The target is the DUF6194 domain-containing protein from Pseudonocardia alni, shown here as a sequence that may be one domain of it: MLTCRQGWATVVRSDVNDTASDLDRPGAFRLNIGLPTARYRELFPTDPGIDPTTRDVLFPHPVHAAHRWVAVVQPDTTWPRVRELLDDAYDFAVRKHDNAIRRVHRMS
The starting binder is a nanobody, with both chains numbered sequentially: QVQLQESGGGLVQAGGSLRLSCAASGSFSKILAMGWYRQAPGKQRELVAAITFNGRTNYANSVKGRFTISRDNAANTVYLQMNSLKPEDTAVYYCNVLFVTTDDFVADYWGQGTQVTVSS

Folding the sequences together gives this model.
Amino acid sequence: MLTCRQGWATVVRSDVNDTASDLDRPGAFRLNIGLPTARYRELFPTDPGIDPTTRDVLFPHPVHAAHRWVAVVQPDTTWPRVRELLDDAYDFAVRKHDNAIRRVHRMS
Amino acid sequence: QVQLQESGGGLVQAGGSLRLSCAASGSFSKILAMGWYRQAPGKQRELVAAITFNGRTNYANSVKGRFTISRDNAANTVYLQMNSLKPEDTAVYYCNVLFVTTDDFVADYWGQGTQVTVSS
């Protein structure tokens, strides 16, 4: 399950290694979520131009959007949508893991 | 490691009440949400109720007005008060905690499950 944890969602709590979202305030964090391509394209068929410091709004990950990562700073009213995306990301990560194991078994 | 201590559940007559509890402990930096999902035989697991880190609650339509989720932040414990129970509420109820690990990954952990049986 380590692969699924590493590949599906993370939190950034400060500006130490990532300054895109102005996180140097008490309690601030950005949640990052790795989505399947189809889900990402439903959310962002085009670049929405959203400022990544905006709170409680989903936006393409400032660096990893090309890998279909999305982000939200301090989700509140967006939480029901964010929870669905976290579940989608987990299922996607699990499917990738299972496919990798299946390929290894065929090669042995 | 994260552990969940689940309690409550059992057999109750239709119209009755039960209270579930779930306490999280272990190594984590933040809890993002806690709540319950349920699974009846032959059905998919479904959300029942959840409460987020800032106190926002979310309920399945089938339980709104009958079930109430609450949280004791100091104890990382959530409670589900289930009133006006119906036979259709019969299921195994699983506590879920969604948390941030000490190395900043998001993970969840599932309880063992608690049987709730509502007789007509």
Every structure and outcome below was computed by a model, and nothing was measured at the bench.

Trial 1 made two neighbouring changes in CDR1, Leu32→Phe and Ala33→Gly. Predicted affinity after Leu32→Phe with Ala33→Gly stood far below that of the best design so far, which was still the starting design. There, the binder's Leu32 rested against the target's Phe29 and Ala33 against its Trp79. The model found no pose it trusted for the variant, so its new contacts can't be read. One side chain grew and the other shrank, which may have spoiled the fit, but the pair can't be separated.

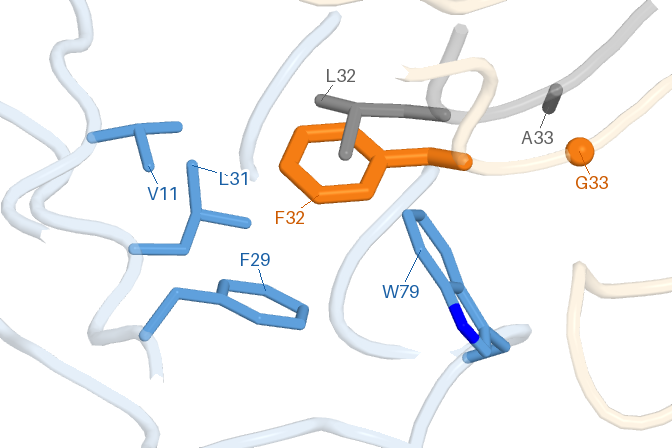
Close-up of Leu32→Phe and Ala33→Gly near the target's Val11, Phe29, Leu31 and Trp79, with the old side chains in gray, the new ones in orange and the target's residues in blue. Each close-up shows one of several predicted models, with close polar atoms joined by dashes; the discussion ignores those that don't recur across predictions.

Trial 2 combined Ser29→Ile and Ala33→Val in CDR1 with Leu98→Ile in CDR3. For binding to the target, this trio was predicted to be severely harmful, so the starting design stayed in place. Ser29 had hydrogen-bonded to the target's Arg13, Ala33 had touched Trp79, and Leu98 had lain against Trp79 and Arg83. The variant's placement was too uncertain to interpret. Isoleucine can't make a side-chain hydrogen bond as serine does, which plausibly contributed, though the other two changes may matter as much.

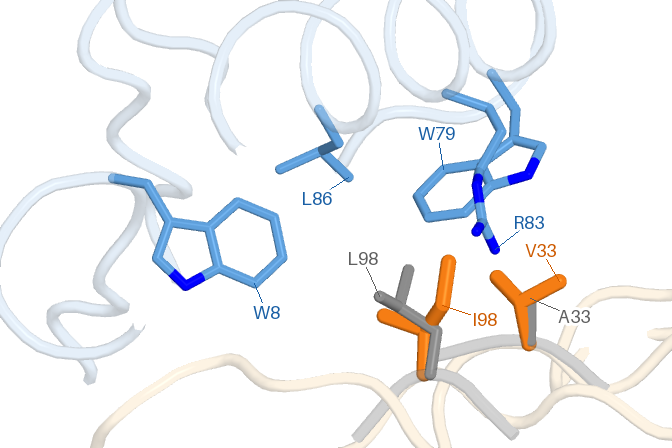
Close-up of Leu98→Ile and Ala33→Val, with the variant laid onto the earlier design's pose, near the target's Trp8, Trp79, Arg83 and Leu86.

Trial 3 changed three CDR3 residues: Leu98→Ser, Phe105→His and Val106→Leu. In silico, the set should lower affinity for the target by a wide margin, and it was not kept. Leu98 had covered Trp79 and Arg83, while Phe105 had sat against the target's Arg5, Gln6 and Thr10. Val106 had nestled against Trp8, Ala9 and Thr10 and paired backbone to backbone with Ala9. No reliable pose emerged for the variant. Swapping greasy side chains for polar ones at 98 and 105 probably cost nonpolar contact, but the share of each change is unknown.

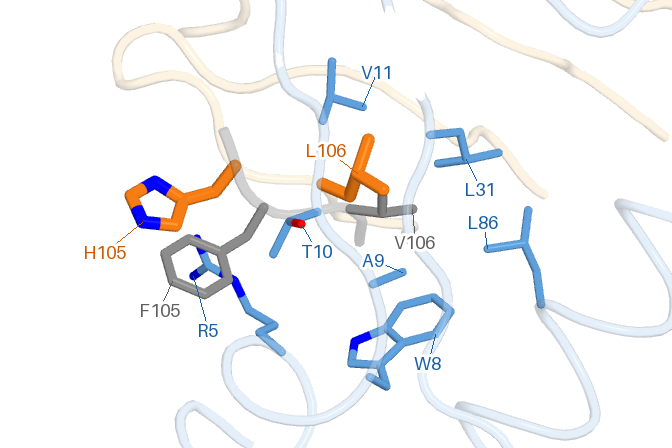
Close-up of Val106→Leu and Phe105→His, with the variant laid onto the earlier design's pose, near the target's Arg5, Trp8, Ala9, Thr10, Val11, Leu31 and Leu86.

Trial 4 made Val100→Tyr and Thr101→Gln, again in CDR3. Predicted affinity after the two changes stood below that of the best design so far, so neither was carried forward. Val100 had touched the target's Val11. Tyr100 kept that contact and added packing and a hydrogen bond to Arg13, while residue 101 had no steady contact before or after. The whole pose shifted, however: Ser29 lost its bond to Arg13, Lys30 lost Phe29, and Arg56 lost a hydrogen bond to the backbone of Asp76. The larger tyrosine may have forced that shift, so local gains came with losses elsewhere.

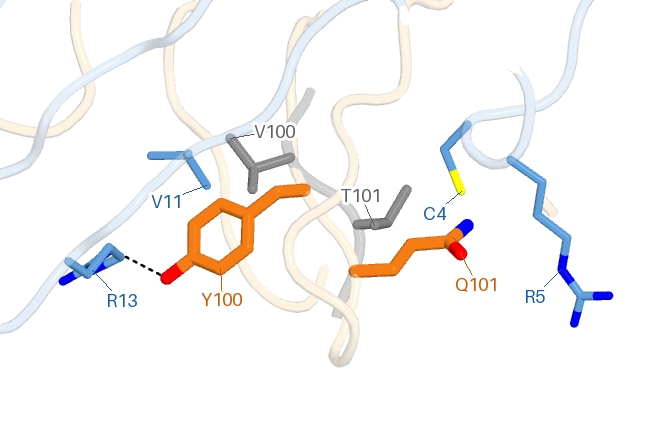
Close-up of Val100→Tyr and Thr101→Gln near the target's Cys4, Arg5, Val11 and Arg13.

Trial 5 changed Phe99→Leu and Thr101→Arg in CDR3. For binding to the target, the pair was predicted to be beneficial, and both changes were carried forward. Neither position had a steady target contact before or after. Elsewhere, the backbone of Ser29 gained a hydrogen bond to the target's Arg13, while the binder's Asp108 came close to the like-charged Asp87. These contacts don't really explain the improvement.

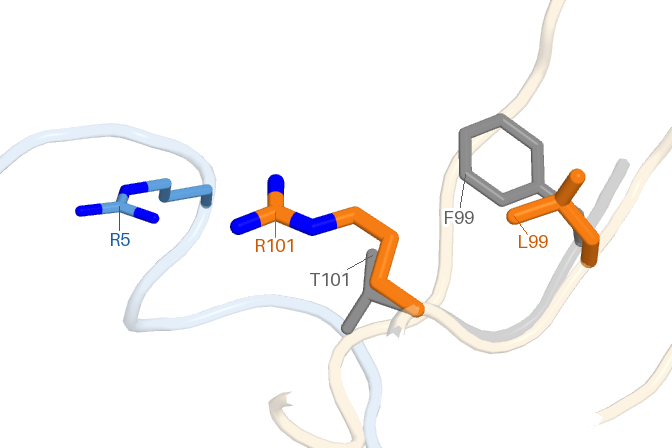
Close-up of Thr101→Arg and Phe99→Leu near the target's Arg5.

Trial 6 joined Arg56→Phe in CDR2 to Asn96→Val and Phe105→Tyr in CDR3. In silico, the three together should lower affinity for the target greatly, and the trial 5 design remained the best. Arg56 had formed a salt bridge with the target's Asp76 and also touched Thr77. Asn96 had only grazed Arg83, and Phe105 had rested on Gln6 and Thr10. The variant gave no dependable pose. Phenylalanine can't replace arginine's positive charge opposite Asp76, a likely part of the loss, though not one this trial isolates.

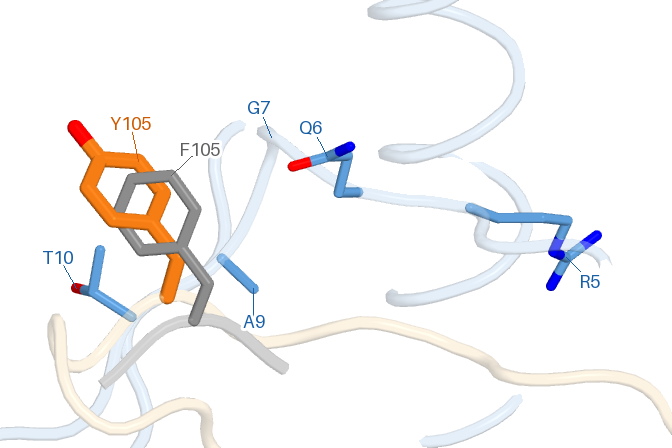
Close-up of Phe105→Tyr near the target's Arg5, Gln6, Gly7, Ala9 and Thr10.

Trial 7 made Lys30→Arg in CDR1, with Leu99→Phe and Phe105→Gly in CDR3; the change at 99 restored the starting residue. Predicted affinity after this trio stood far below that of the best design so far, so none was retained. Lys30 had lain against the target's Phe29 and Phe105 against Gln6 and Thr10, while Leu99 had no steady contact. The model was unsure where the variant sat. Glycine has no side chain to replace the phenylalanine ring, which may account for some of the damage.

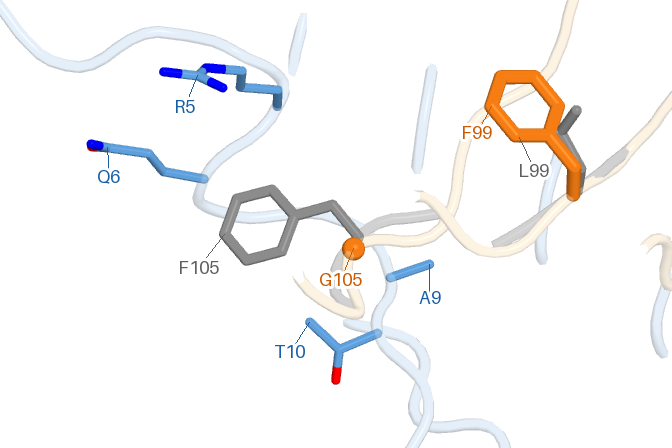
Close-up of Phe105→Gly and Leu99→Phe, with the variant laid onto the earlier design's pose, near the target's Arg5, Gln6, Ala9 and Thr10.

Trial 8 placed three tyrosines in a row in CDR3: Val106→Tyr, Ala107→Tyr and Asp108→Tyr. For binding to the target, the stretch was predicted to be highly detrimental, and it was dropped. Val106 had filled a spot beside Trp8, Ala9 and Thr10, and Ala107 had come only lightly near Trp8. Asp108 had bridged to the target's Arg83 while sitting close to Asp87. The variant's pose could not be trusted. Three much bulkier side chains together may simply have been too large for this close-fitting stretch.

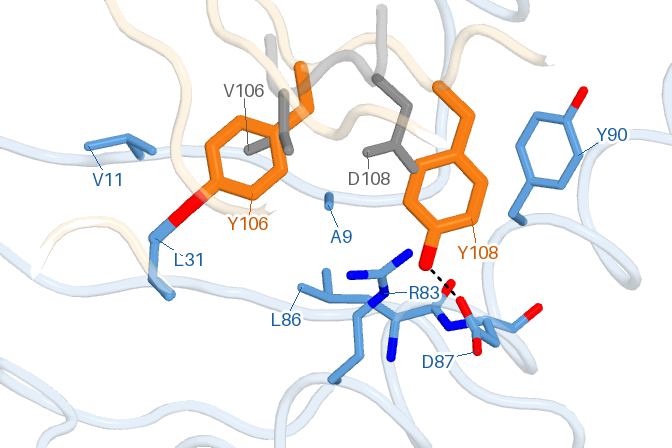
Close-up of Val106→Tyr and Asp108→Tyr near the target's Ala9, Val11, Leu31, Arg83, Leu86, Asp87 and Tyr90.

Trial 9 changed Val100→Ile and Phe105→Glu in CDR3. In silico, the two should lower affinity for the target sharply, leaving the trial 5 design as the best. Val100 had touched Val11, and Phe105 had covered Gln6 and Thr10. Again there was no pose firm enough to read. Glutamate trades an aromatic ring for a charged chain, a plausible source of trouble, but the isoleucine can't be cleared.

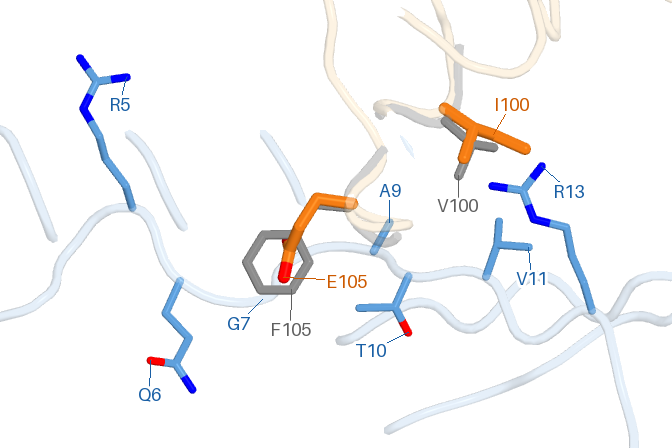
Close-up of Phe105→Glu and Val100→Ile near the target's Arg5, Gln6, Gly7, Ala9, Thr10, Val11 and Arg13.

Trial 10 paired Thr52→Asp in CDR2 with Asp108→Ile in CDR3. Predicted affinity after both changes stood above that of the best design so far, and both were kept. Residue 52 touched the target's Trp79 before and after. At 108, the salt bridge to Arg83 and the proximity to Asp87 gave way to contact with Trp8 and Tyr90. Phe53 also gained Trp79, Asn54 gained a hydrogen bond to the backbone of Pro75, and Asp104 gained a salt bridge to Arg13; Ser29 and Ala33 each lost a contact. Isoleucine suits the aromatic surroundings and removes a like charge near Asp87, which may have helped, though Asp52 arrived with it.

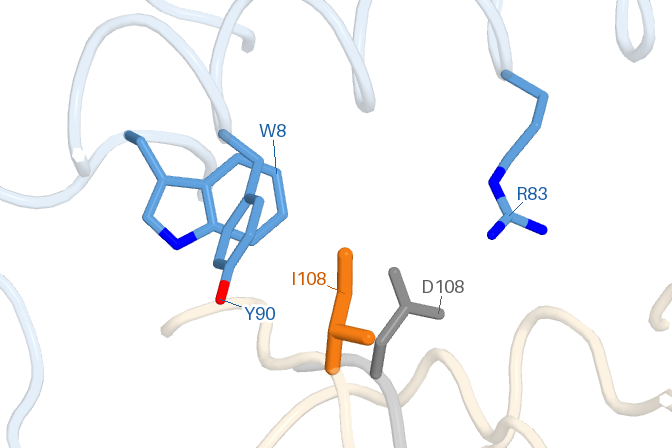
Close-up of Asp108→Ile near the target's Trp8, Arg83 and Tyr90.

Trial 11 made Lys30→Phe and Ala33→Glu in CDR1 and Asn58→Arg in CDR2. For binding to the target, the trio was predicted to be beneficial, and all three changes were carried forward. Phe30 kept the contact with Phe29 and added Arg13. Ala33 had only brushed Trp79 and Arg83, whereas Glu33 hydrogen-bonded to Trp79 and formed a salt bridge with Arg83. Arg58, where asparagine had made no steady contact, reached Pro80 but sat near the like-charged Arg83. Glu33's opposite charge to Arg83 offers a plausible reason for the gain, without proving which change supplied it.

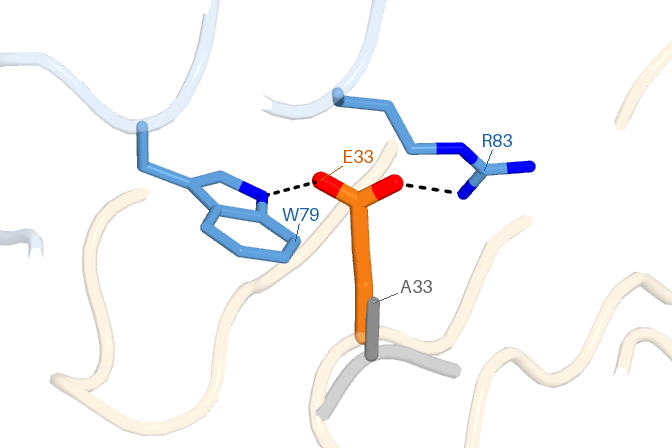
Close-up of Ala33→Glu near the target's Trp79 and Arg83.

Trial 12 changed Ser29→Asp in CDR1, Phe53→Val in CDR2 and Phe105→Asn in CDR3. In silico, the combination should not alter affinity for the target appreciably, so the trial 11 design was left as it was. Asp29 replaced a hydrogen bond to Arg13 with a salt bridge. Val53 kept only a faint touch on Phe29, having lost Pro75 and Trp79, and Asn105 made looser contact than the phenylalanine had with Gln6, Gly7 and Thr10. The added charge pairing may have offset the lost nonpolar contact.

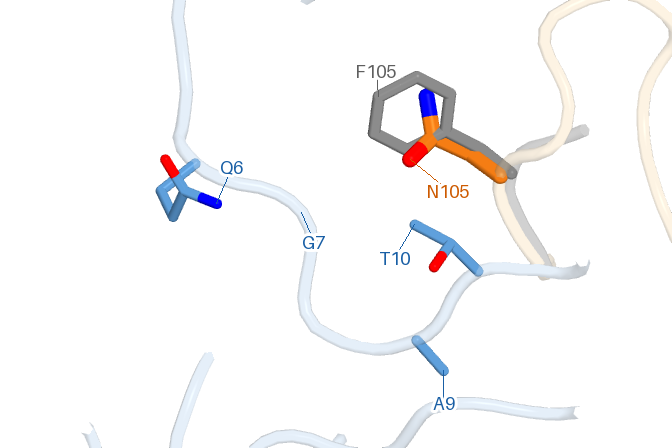
Close-up of Phe105→Asn near the target's Gln6, Gly7, Ala9 and Thr10.

Trial 13 made Leu32→Ile in CDR1 and Asp104→Glu in CDR3. Predicted affinity after the two changes stood below that of the best design so far, so they were not adopted. Ile32 still met Trp79 but lost Phe29. Residue 104 kept its backbone-to-backbone hydrogen bond with the target's Val11. Nearby, Glu33 lost its packing on Arg83 and Phe53 its contact with Trp79. The differently branched isoleucine may fit less well beside Phe29, but glutamate's effect remains unresolved.

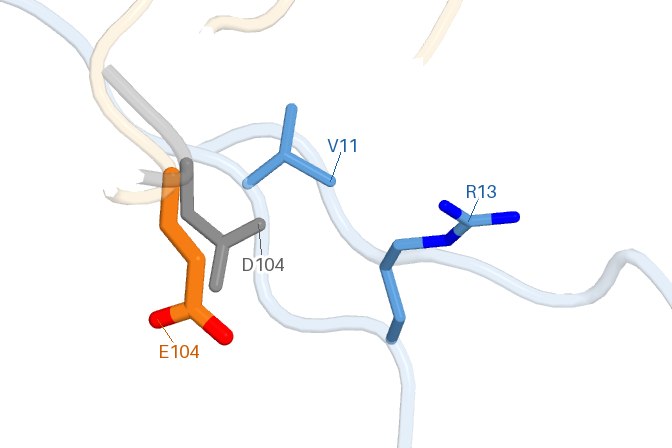
Close-up of Asp104→Glu near the target's Val11 and Arg13.

Trial 14 combined Phe53→Val in CDR2 with Val106→Tyr in CDR3. For binding to the target, the pair was predicted to be strongly harmful, and the best design so far did not change. Val53 lost all steady contact. Tyr106 reached Ala9, Thr10, Val11, Leu31 and Leu86, but it lost Trp8, and its backbone pairing moved from Ala9 to Cys4. Phe30 also lost Phe29, and Ile108 lost Trp8. Tyrosine's bulk may have pushed this stretch out of place, so more contacts at one residue did not mean a better interface.

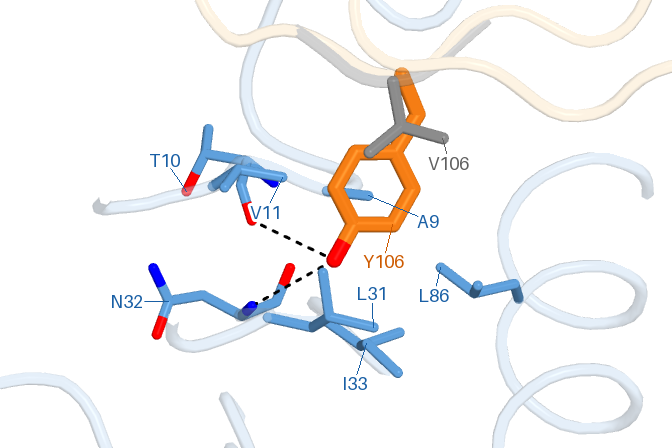
Close-up of Val106→Tyr near the target's Ala9, Thr10, Val11, Leu31, Asn32, Ile33 and Leu86.

Trial 15 changed Arg101→Asn and Ala107→Arg in CDR3. In silico, these should not alter affinity for the target to any real degree, and the trial 11 design carried on. Position 101 had no steady contact with either residue, and position 107 only skimmed Trp8 with either. With so little contact at stake, a flat result is unsurprising, even though a positive charge was removed at one site and added at the other.

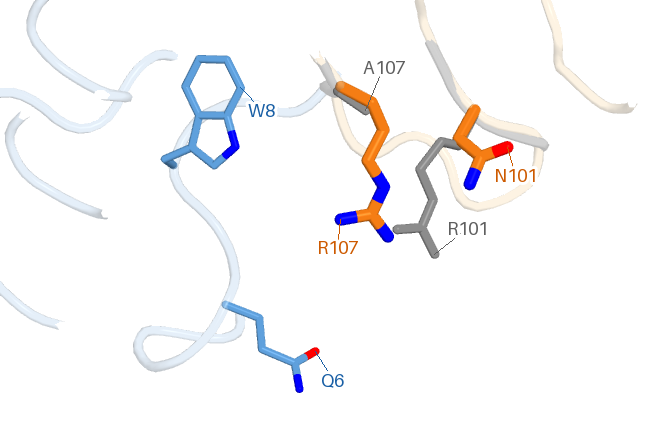
Close-up of Ala107→Arg and Arg101→Asn near the target's Gln6 and Trp8.

Trial 16 made Leu32→Met in CDR1 and Val106→Ile in CDR3. Predicted affinity after the pair stood below that of the best design so far, so both were set aside. Met32 kept Phe29 and Trp79. Ile106 kept Trp8, Ala9, Thr10 and the backbone pairing, then added Val11, Leu31 and a backbone hydrogen bond to Trp8. Leu98 gained Leu86, while Phe30 lost Phe29. On balance the contacts grew, so they don't account for the decline.

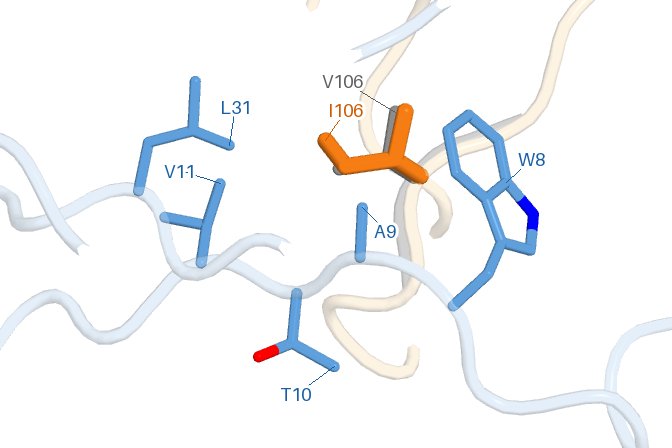
Close-up of Val106→Ile near the target's Trp8, Ala9, Thr10, Val11 and Leu31.

Trial 17 changed Phe30→Met and Leu32→Lys, both in CDR1. For binding to the target, the two were predicted to be harmful, and neither was kept. Met30 held on to Arg13 but lost Phe29. Lys32 still lay along Phe29 and Trp79, while Asn54 lost its hydrogen bond to the backbone of Pro75 and Arg101 came near the like-charged Arg5. Losing an aromatic side chain and placing a charge among aromatic residues may both have hurt.

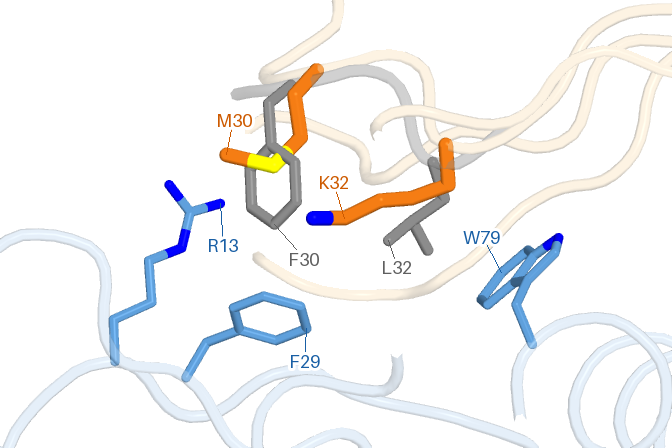
Close-up of Leu32→Lys and Phe30→Met near the target's Arg13, Phe29 and Trp79.

Trial 18 made Arg101→Gln and Asp104→Ser in CDR3. In silico, the pair should not alter affinity for the target noticeably, so neither was adopted. Residue 101 again had no steady contact, and Ser104 preserved the backbone-to-backbone hydrogen bond with Val11. That bond doesn't depend on the side chain's charge, which may be why the swap was tolerated.

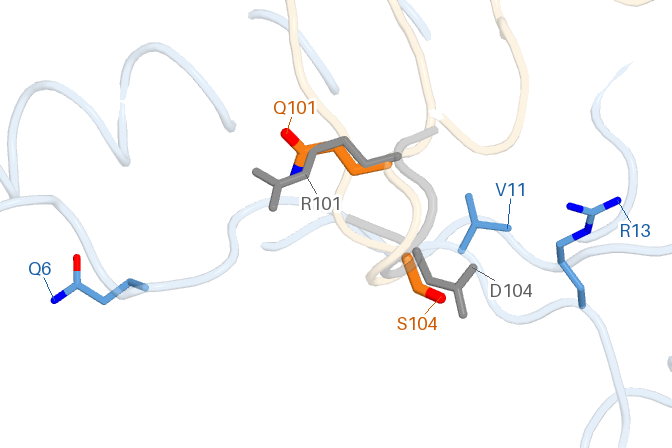
Close-up of Asp104→Ser and Arg101→Gln near the target's Val11, Arg13 and Gln6.

The overall best was therefore the trial 11 design, predicted to bind far better than the start. It carries Lys30→Phe, Ala33→Glu, Thr52→Asp, Asn58→Arg, Phe99→Leu, Thr101→Arg and Asp108→Ile: QVQLQESGGGLVQAGGSLRLSCAASGSFSFILEMGWYRQAPGKQRELVAAIDFNGRTRYANSVKGRFTISRDNAANTVYLQMNSLKPEDTAVYYCNVLLVRTDDFVAIYWGQGTQVTVSS

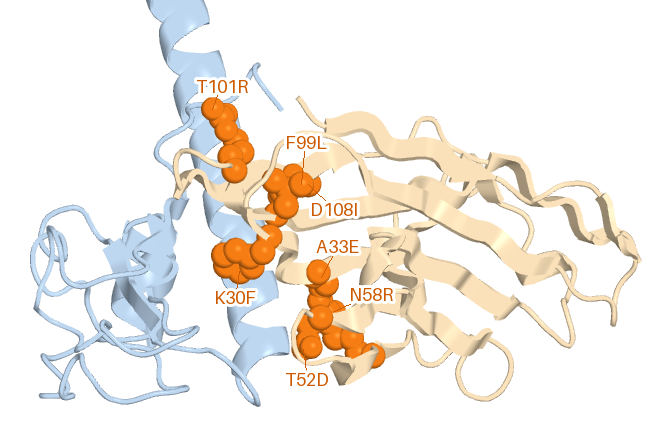
The whole final complex, with the target in pale blue, the binder in pale orange and the side chains that differ from the start as orange spheres.

For this target, the predictions favor a CDR1 with Phe30 and Leu32 against the target's Phe29, and an acid at 33 facing Arg83 beside Trp79. Every replacement tried for Leu32 sat in a losing combination. Ser29 can pair with Arg13, and aspartate looked tolerable there. In CDR2, they favor keeping Arg56 opposite Asp76 and an aromatic at 53, though valine at 53 appeared in one neutral trial as well as one poor one. Asp52 and Arg58 came in with winning sets, so their own value is unproven.

In CDR3, the safest reading is to keep leucine at 98 and compact valines at 100 and 106, since every substitution at those three positions came in a losing trial. A nonpolar residue at 108 suits Trp8 and Tyr90. Phenylalanine at 105 looks useful but not strictly essential, as asparagine was tolerated in one combination. Position 101 is permissive, and 104 seems to matter mostly through its backbone. What to avoid is extra bulk at 100 or 106, charge at 32, and loss of the positive charge at 56. Most of these changes were tested in groups, so they are best treated as leads to test one at a time.